User: The target is the [ribosomal protein bS18]-alanine N-acetyltransferase of Sinimarinibacterium sp. NLF-5-8, and the binder is a nanobody.

Target sequence: MSEMQLEQVMAIESRASAFGWSIGNFQDCLRAQYGAWVVCAGARVVGYAVLRLAADEAELLNIGVDAAYRRRGIARLLMRHLLAIACAARTRQVLLEVRASNAPAQALYARFGFVQIGRRRDYYRAHDGREDALVLALTLKDH

Starting nanobody: EVQLVESGGGVVQPGGSLRLSCVASRILSDDDELAWYRQTPGNQRDWLATILSRGLTMYADSVKGRFTVSRDNAKNTVYLQMNSLRPEDTALYYCRDYDTGYWGQGTLVTVSS

Predicted complex (target, then binder):
Amino acid sequence: MSEMQLEQVMAIESRASAFGWSIGNFQDCLRAQYGAWVVCAGARVVGYAVLRLAADEAELLNIGVDAAYRRRGIARLLMRHLLAIACAARTRQVLLEVRASNAPAQALYARFGFVQIGRRRDYYRAHDGREDALVLALTLKDH
Amino acid sequence: EVQLVESGGGVVQPGGSLRLSCVASRILSDDDELAWYRQTPGNQRDWLATILSRGLTMYADSVKGRFTVSRDNAKNTVYLQMNSLRPEDTALYYCRDYDTGYWGQGTLVTVSS
């Protein structure tokens, strides 16, 4: 992921959520040298992910797929890549937060073996107030 | 069982080009995920590029714009076209099949003046 691709990334992010990341959030991740990747169809960005590595933990900060390109394995590709990076860095677990209402994302994470380890009350903005975050973890075994 | 054979490595001058091939022993389909990695001595294997179905690709920032991954399913082959090669690209190059988890034996690329 590069600064020049952020316009395309933001087009996907803003369509997916009214309360999604700003361009500044992506820029901060690039400046911090977090793992950030895009999936492309030719020159077109159609998916992206951001991963933070810290000590023995990894955190999936964001993942998105263009609505027109869903069901083509892009989310699965990004997840397999992120987990491979986390394993290579010898982290013990991968963490993420997800909206309690986001059943599709929760189903994806469950297929990869993520389990709920916590809940953050009123963590996310929502149209009618605030929404809880589920805290999910995947333990990485066999280094 | 070994299912991948890389070839096309060699010695090339800076600014040169090489095309690597990875031949699979199984039938490839557009839904198969294959990737290229490289390894320098004393380091872990670094991911370079992944090819998914129908021209979907992902590249490491270090090679974007210089390297192109492609496939020919009729030949059960994935390619890595490497352009504008630099001395830092000197490494052992591997192909990986994400469905089986197997690695090839690698092909050596040396970029030196």
């Amino acid at each position: 992921m590069s600064e020049m691709q952020l316009e395309q990334v933001m087009a996907i992010e803003s369509r997916a959520s009214a309360f999604g990341w700003s361009i500044g959030n992506f820029q901060d991740c690039l400046r911090a040298q977090y793992g950030a990747w895009v999936v492309c169809a030719g020159a077109r960005v159609v998916g992206y992910a951001v991963l933070r590595l810290a000590a023995d933990e990894a955190e999936l900060l964001n993942i998105g797929v263009d609505a027109a390109y869903r069901r083509r394995g892009i989310a699965r590709l990004l997840m397999r890549h992120l987990l491979a990076i986390a394993c290579a860095a010898r982290t013990r677990q991968v963490l993420l937060e997800v909206r309690a209402s986001n059943a599709p994302a929760q189903a994806l994470y469950a297929r990869f073996g993520f389990v709920q380890i916590g809940r953050r009350r009123d963590y996310y903005r929502a149209h009618d107030g605030r929404e809880d975050a589920l805290v999910l973890a995947l333990t990485l075994k066999d280094h | 069982e070994v299912q991948l054979v890389e070839s096309g490595g060699g010695v090339v001058q800076p600014g040169g080009s090489l095309r690597l091939s990875c031949v699979a022993s199984r039938i490839l389909s557009d839904d198969d995920e294959l990737a290229w990695y490289r390894q320098t001595p004393g380091n872990q294997r670094d991911w370079l590029a992944t090819i998914l179905s129908r021209g979907l690709t992902m590249y490491a920032d270090s090679v974007k714009g210089r390297f192109t991954v492609s496939r020919d399913n009729a030949k059960n082959t994935v390619y890595l076209q490497m352009n504008s090669l630099r001395p830092e690209d000197t490494a052992l190059y591997y192909c990986r099949d994400y469905d089986t988890g197997y690695w090839g034996q690698g092909t050596l690329v040396t970029v030196s003046s």

What is the site like?

Expert: It spans a target strand from Trp37 to Ala41, a loop including Tyr69 and Arg72, and a helix bearing hydrophobic Ile74 and Leu77 alongside Arg76, Arg80 and His81. Numbering runs sequentially along each chain, without an antibody scheme. All structures and binding changes here are computed predictions, not observations.

User: Each step is compared with the parent sequence, the best design so far. The first is Thr57→Val + Met58→Val in CDR2. Thr57 makes a backbone hydrogen bond with target Cys40, and Met58 lies against target Trp37, Val38, Val39, Leu77 and His81. What happens?

Expert: The calculation strongly disfavors the pair and finds no reliable binding arrangement. Valine may be too short to replace methionine, though either substitution could be responsible.

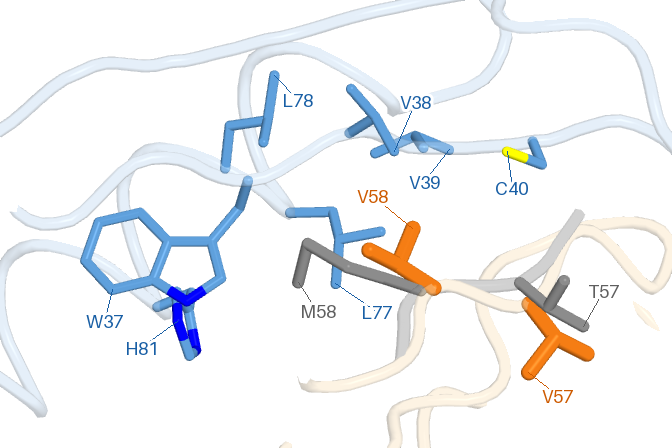
Thr57→Val + Met58→Val overlaid on the parent's pose near target Trp37, Cys40 and Leu77, with old side chains gray, new ones orange and target residues blue. Here and below, any dashes link polar atoms that lie close in one sampled model; the text follows the consensus of the predictions, so the two can differ.

User: What about Tyr98→Glu in CDR3? The tyrosine only grazes target Arg80.

Expert: It comes out behind in the prediction. Glu98 makes a backbone hydrogen bond to Arg80 and binder Asp99 gains a salt bridge with target Arg76, while Met58 loses target Val38. These contacts do not clearly explain the loss.

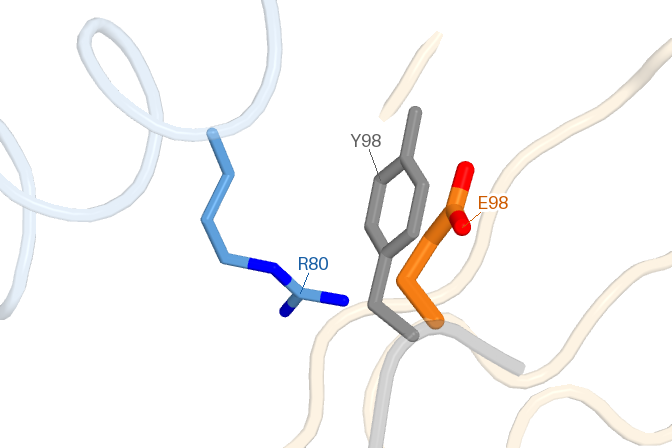
Tyr98→Glu beside target Arg80.

User: And Thr57→Leu + Met58→Ile, replacing the residues along the target strand at Cys40 and Trp37?

Expert: This is a large predicted loss, with no dependable placement. Both are hydrophobic, so shape may matter: isoleucine branches near the backbone, unlike methionine. Leu57's share is unknown.

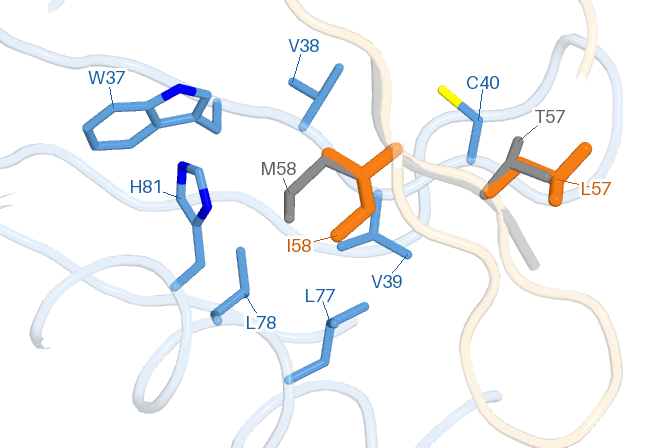
Thr57→Leu + Met58→Ile superimposed on the parent's pose by target Trp37, Cys40 and Leu77.

User: Next is Leu56→Phe + Tyr98→Leu. Leu56, in CDR2, touches target Ala41 and Ile74, while Tyr98 brushes Arg80.

Expert: This is expected to be a stronger binder and becomes the parent sequence. Phe56 keeps both contacts and adds target Val46, Tyr69 and Arg72, suggesting that the ring fills a hollow between strand and loop. Leu98 makes a backbone hydrogen bond to Arg80, and Asp99 pairs with Arg76. Those bonds also appear with Glu98, so Phe56 seems the likelier contributor, although this step cannot separate them.

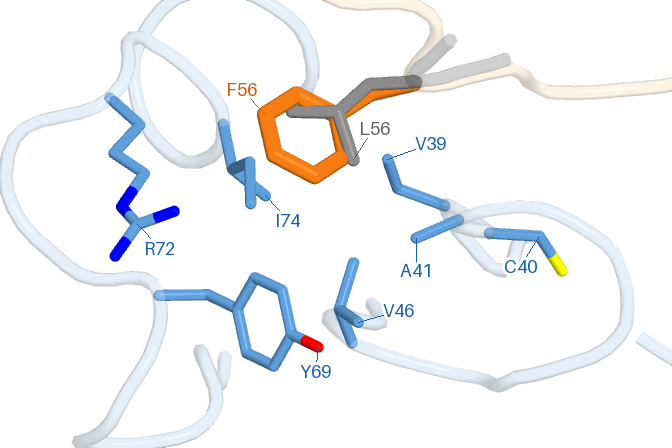
Leu56→Phe among target Ala41, Val46, Tyr69, Arg72 and Ile74.

User: How does Phe56→Met fare in that hollow?

Expert: It falls far behind in the prediction. Met56 retains only target Ile74, and binder Asp31 loses a backbone hydrogen bond to target Arg76. A slender, flexible chain probably cannot fill the space as a ring does.

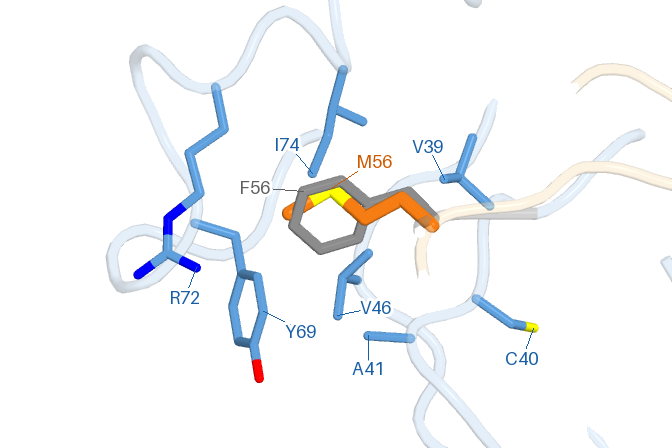
Phe56→Met near target Val46, Tyr69 and Ile74.

User: And Phe56→Met + Met58→Thr? Phe56 occupies the hollow, and Met58 currently touches target Trp37, Leu77 and His81.

Expert: The pair is heavily disfavored by the calculation, and its position on the target is uncertain. Met56 already causes a large predicted loss alone, so this says little about threonine.

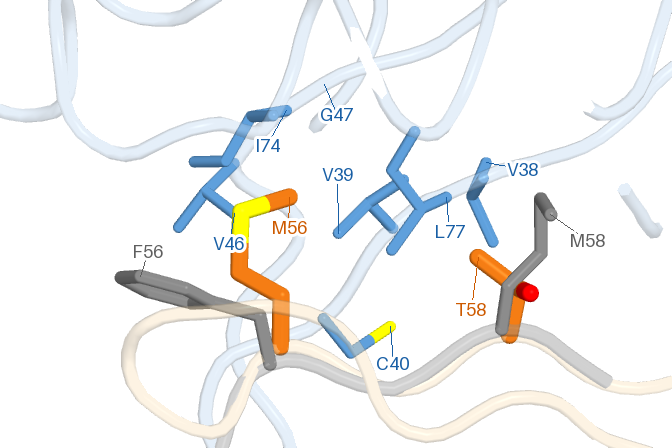
Phe56→Met + Met58→Thr laid onto the parent's pose near target Val39, Ile74 and Leu77.

User: What of Glu33→Tyr + Met58→Tyr? Glu33, in CDR1, forms salt bridges with target Arg76 and Arg80 and touches Leu77. Met58 sits between Trp37, Leu77 and His81.

Expert: A much weaker binder is expected, and no convincing complex emerges. The rings may crowd the interface, but neither can be blamed individually.

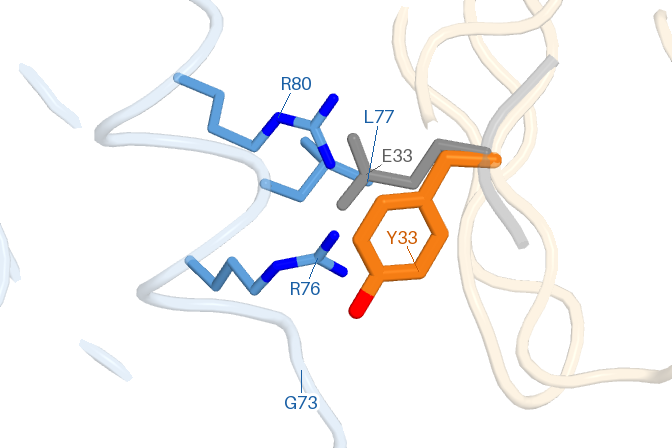
Glu33→Tyr overlaid on the parent's pose beside target Arg76, Leu77 and Arg80.

User: Now Glu33→Val alone, at the position that pairs with those arginines.

Expert: It is a predicted gain and is carried forward. Val33 rests against target Leu77 and Arg80. Binder Asp31 picks up a salt bridge with Arg76 and Met58 reaches target Leu78, although binder Lys64 loses its hydrogen bond to target Gln5. Valine plausibly suits leucine and the hydrocarbon stem of arginine, while nearby aspartates handle the charges.

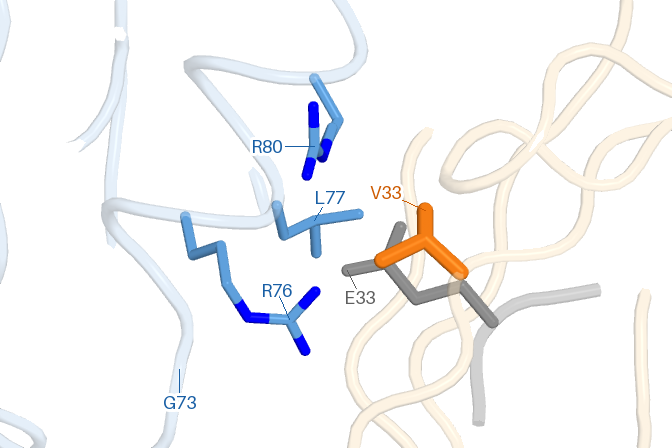
Glu33→Val facing target Arg76, Leu77 and Arg80.

User: What about Met58→Asn? Methionine now contacts target Trp37, Val39, Leu77, Leu78 and His81.

Expert: The prediction puts it far behind, without a trustworthy arrangement. A short, polar amide probably leaves this largely hydrophobic pocket underfilled and lacks hydrogen-bond partners there.

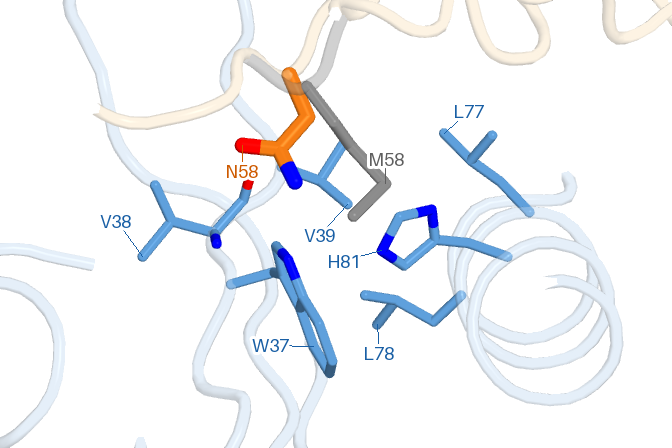
Met58→Asn placed on the parent's pose among target Trp37, Val39, Leu77 and His81.

User: Then Leu98→Gln + Asp99→Trp. Leu98 leans on target Arg80, and Asp99 forms salt bridges with Arg76 and Arg80.

Expert: The result is a large predicted loss. Gln98 hardly reaches Arg80, Trp99 lies against Arg80 and target Phe112, and Asp31 loses its backbone bond to Arg76. Lost packing, lost charge pairing or tryptophan's bulk could each contribute.

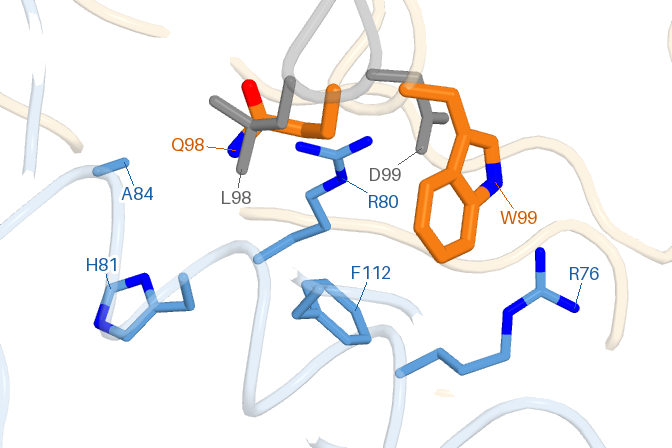
Leu98→Gln + Asp99→Trp near target Arg76, Arg80 and Phe112.

User: How about Leu52→Asn in CDR2? In the parent sequence, this leucine touches target Gly73.

Expert: The calculation favors it, making this the new parent sequence. Asn52 hydrogen-bonds to the backbone of target Arg72 and Gly73 and contacts Leu77, while Asp31 settles against Arg76. The amide likely satisfies exposed backbone groups at the start of the helix, which leucine cannot do.

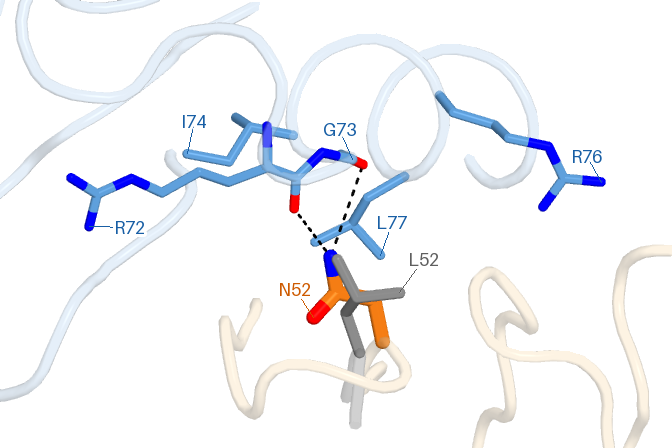
Leu52→Asn beside target Arg72, Gly73 and Leu77.

User: And Asn52→Phe, replacing that backbone-bonding amide with a ring?

Expert: It is expected to be a weaker binder. Phe52 touches target Arg72, Gly73 and Leu77 without the hydrogen bonds. Binder Thr50, Arg54 and Leu98 also lose their packing against Leu77, Arg72 and Arg80, respectively. Compact and polar seems to suit this spot better.

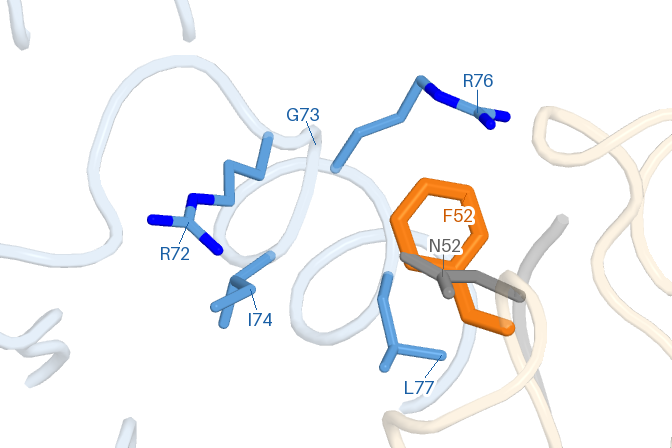
Asn52→Phe next to target Arg72, Gly73 and Leu77.

User: What does Met58→Leu do in the pocket lined by target Trp37, Val39, Leu77, Leu78 and His81?

Expert: The prediction is about level, so Met58 stays. Leu58 keeps most contacts, trading Leu78 for Val38, while Phe56 gains target Val39 and Leu98 gains target Ala84. Leucine apparently offers similar hydrophobic volume, also without branching near the backbone.

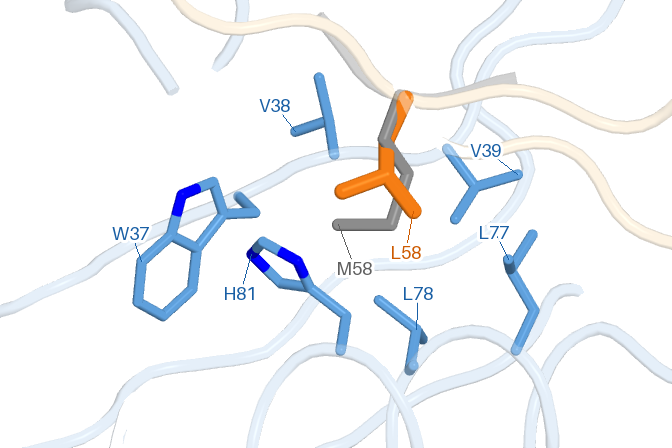
Met58→Leu among target Trp37, Val38, Val39, Leu77 and His81.

User: And Met58→Glu in that same pocket?

Expert: It is strongly disfavored by the calculation, which settles on no credible complex. Glutamate has similar length, but burying its charge is probably costly.

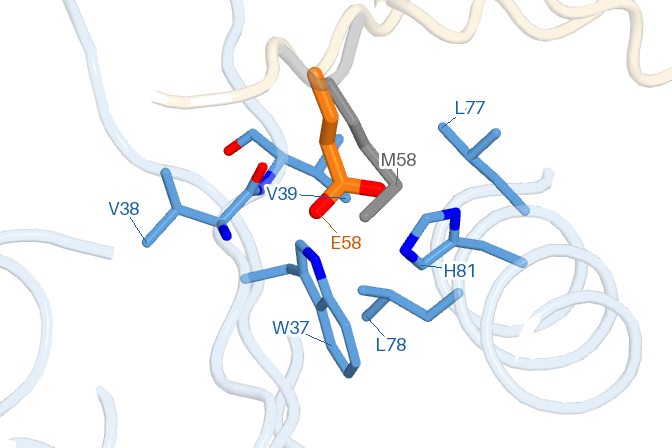
Met58→Glu superimposed on the parent's pose by target Trp37, Leu77 and His81.

User: What about Phe56→Arg? The ring contacts target Ala41, Val46, Tyr69, Arg72 and Ile74.

Expert: A large predicted loss follows, with no reliable docking. Arginine would bring a positive charge into a mostly nonpolar hollow beside Arg72, likely a poor match.

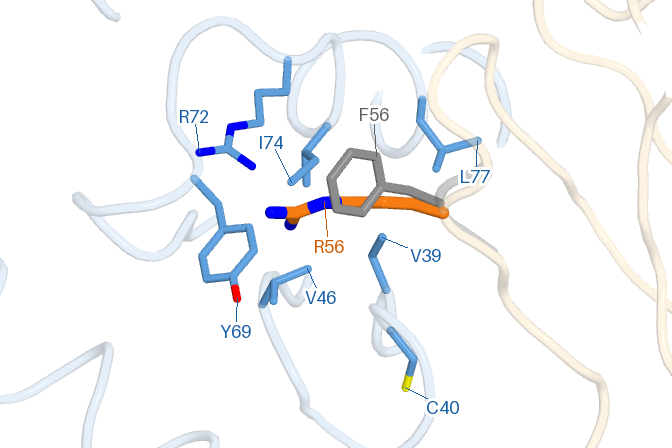
Phe56→Arg laid onto the parent's pose near target Val46, Tyr69, Arg72 and Ile74.

User: And Val33→Ile + Asp99→Ser? Val33 touches target Leu77 and Arg80, and Asp99 pairs with Arg76 and Arg80.

Expert: Predicted binding is essentially unchanged, and the parent sequence stays. Ile33 adds contact with Arg76, while Ser99 gives up the salt bridges and only skims Arg80. The effects may cancel, or these salt bridges may contribute little.

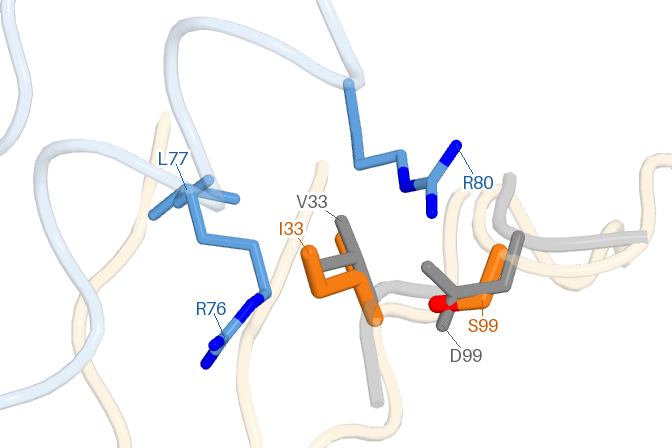
Val33→Ile + Asp99→Ser facing target Arg76, Leu77 and Arg80.

User: Which design is best overall?

Expert: The one carrying Glu33→Val + Leu52→Asn + Leu56→Phe + Tyr98→Leu. It is expected to be a much stronger binder than the start, and its interface is modelled with confidence.

Final nanobody: EVQLVESGGGVVQPGGSLRLSCVASRILSDDDVLAWYRQTPGNQRDWLATINSRGFTMYADSVKGRFTVSRDNAKNTVYLQMNSLRPEDTALYYCRDLDTGYWGQGTLVTVSS

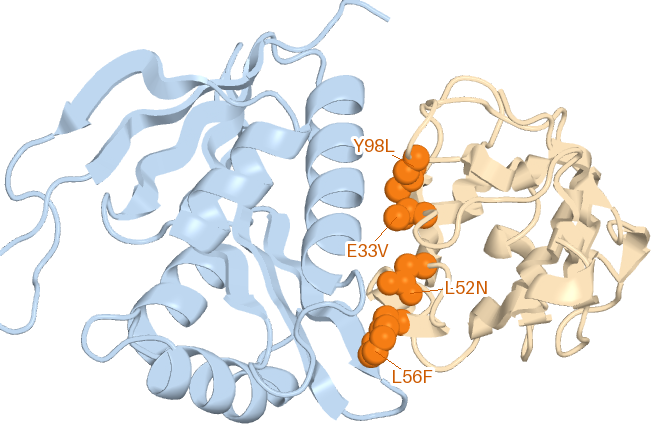
The final complex, with the target pale blue, the binder pale orange and side chains that differ from the start as orange spheres.

User: So what does this target want from a binder?

Expert: The predictions favor an interface centered on CDR2: phenylalanine at 56 in the hollow by target Val46, Tyr69 and Ile74, methionine or leucine at 58 between target Trp37 and Leu77, and asparagine at 52 bonding to the target loop's backbone. Binder Thr57 pairs with the target strand, and framework Trp47 covers target Trp37 and His81, though neither is tested alone.

Along the helix, they favor a small hydrophobic residue at 33, with Leu98 against target Arg80. Binder Asp31 and Asp99 meet the arginines, but Asp99 is not shown to be essential. They disfavor asparagine or glutamate at 58, methionine or arginine at 56, phenylalanine at 52 and glutamate at 98.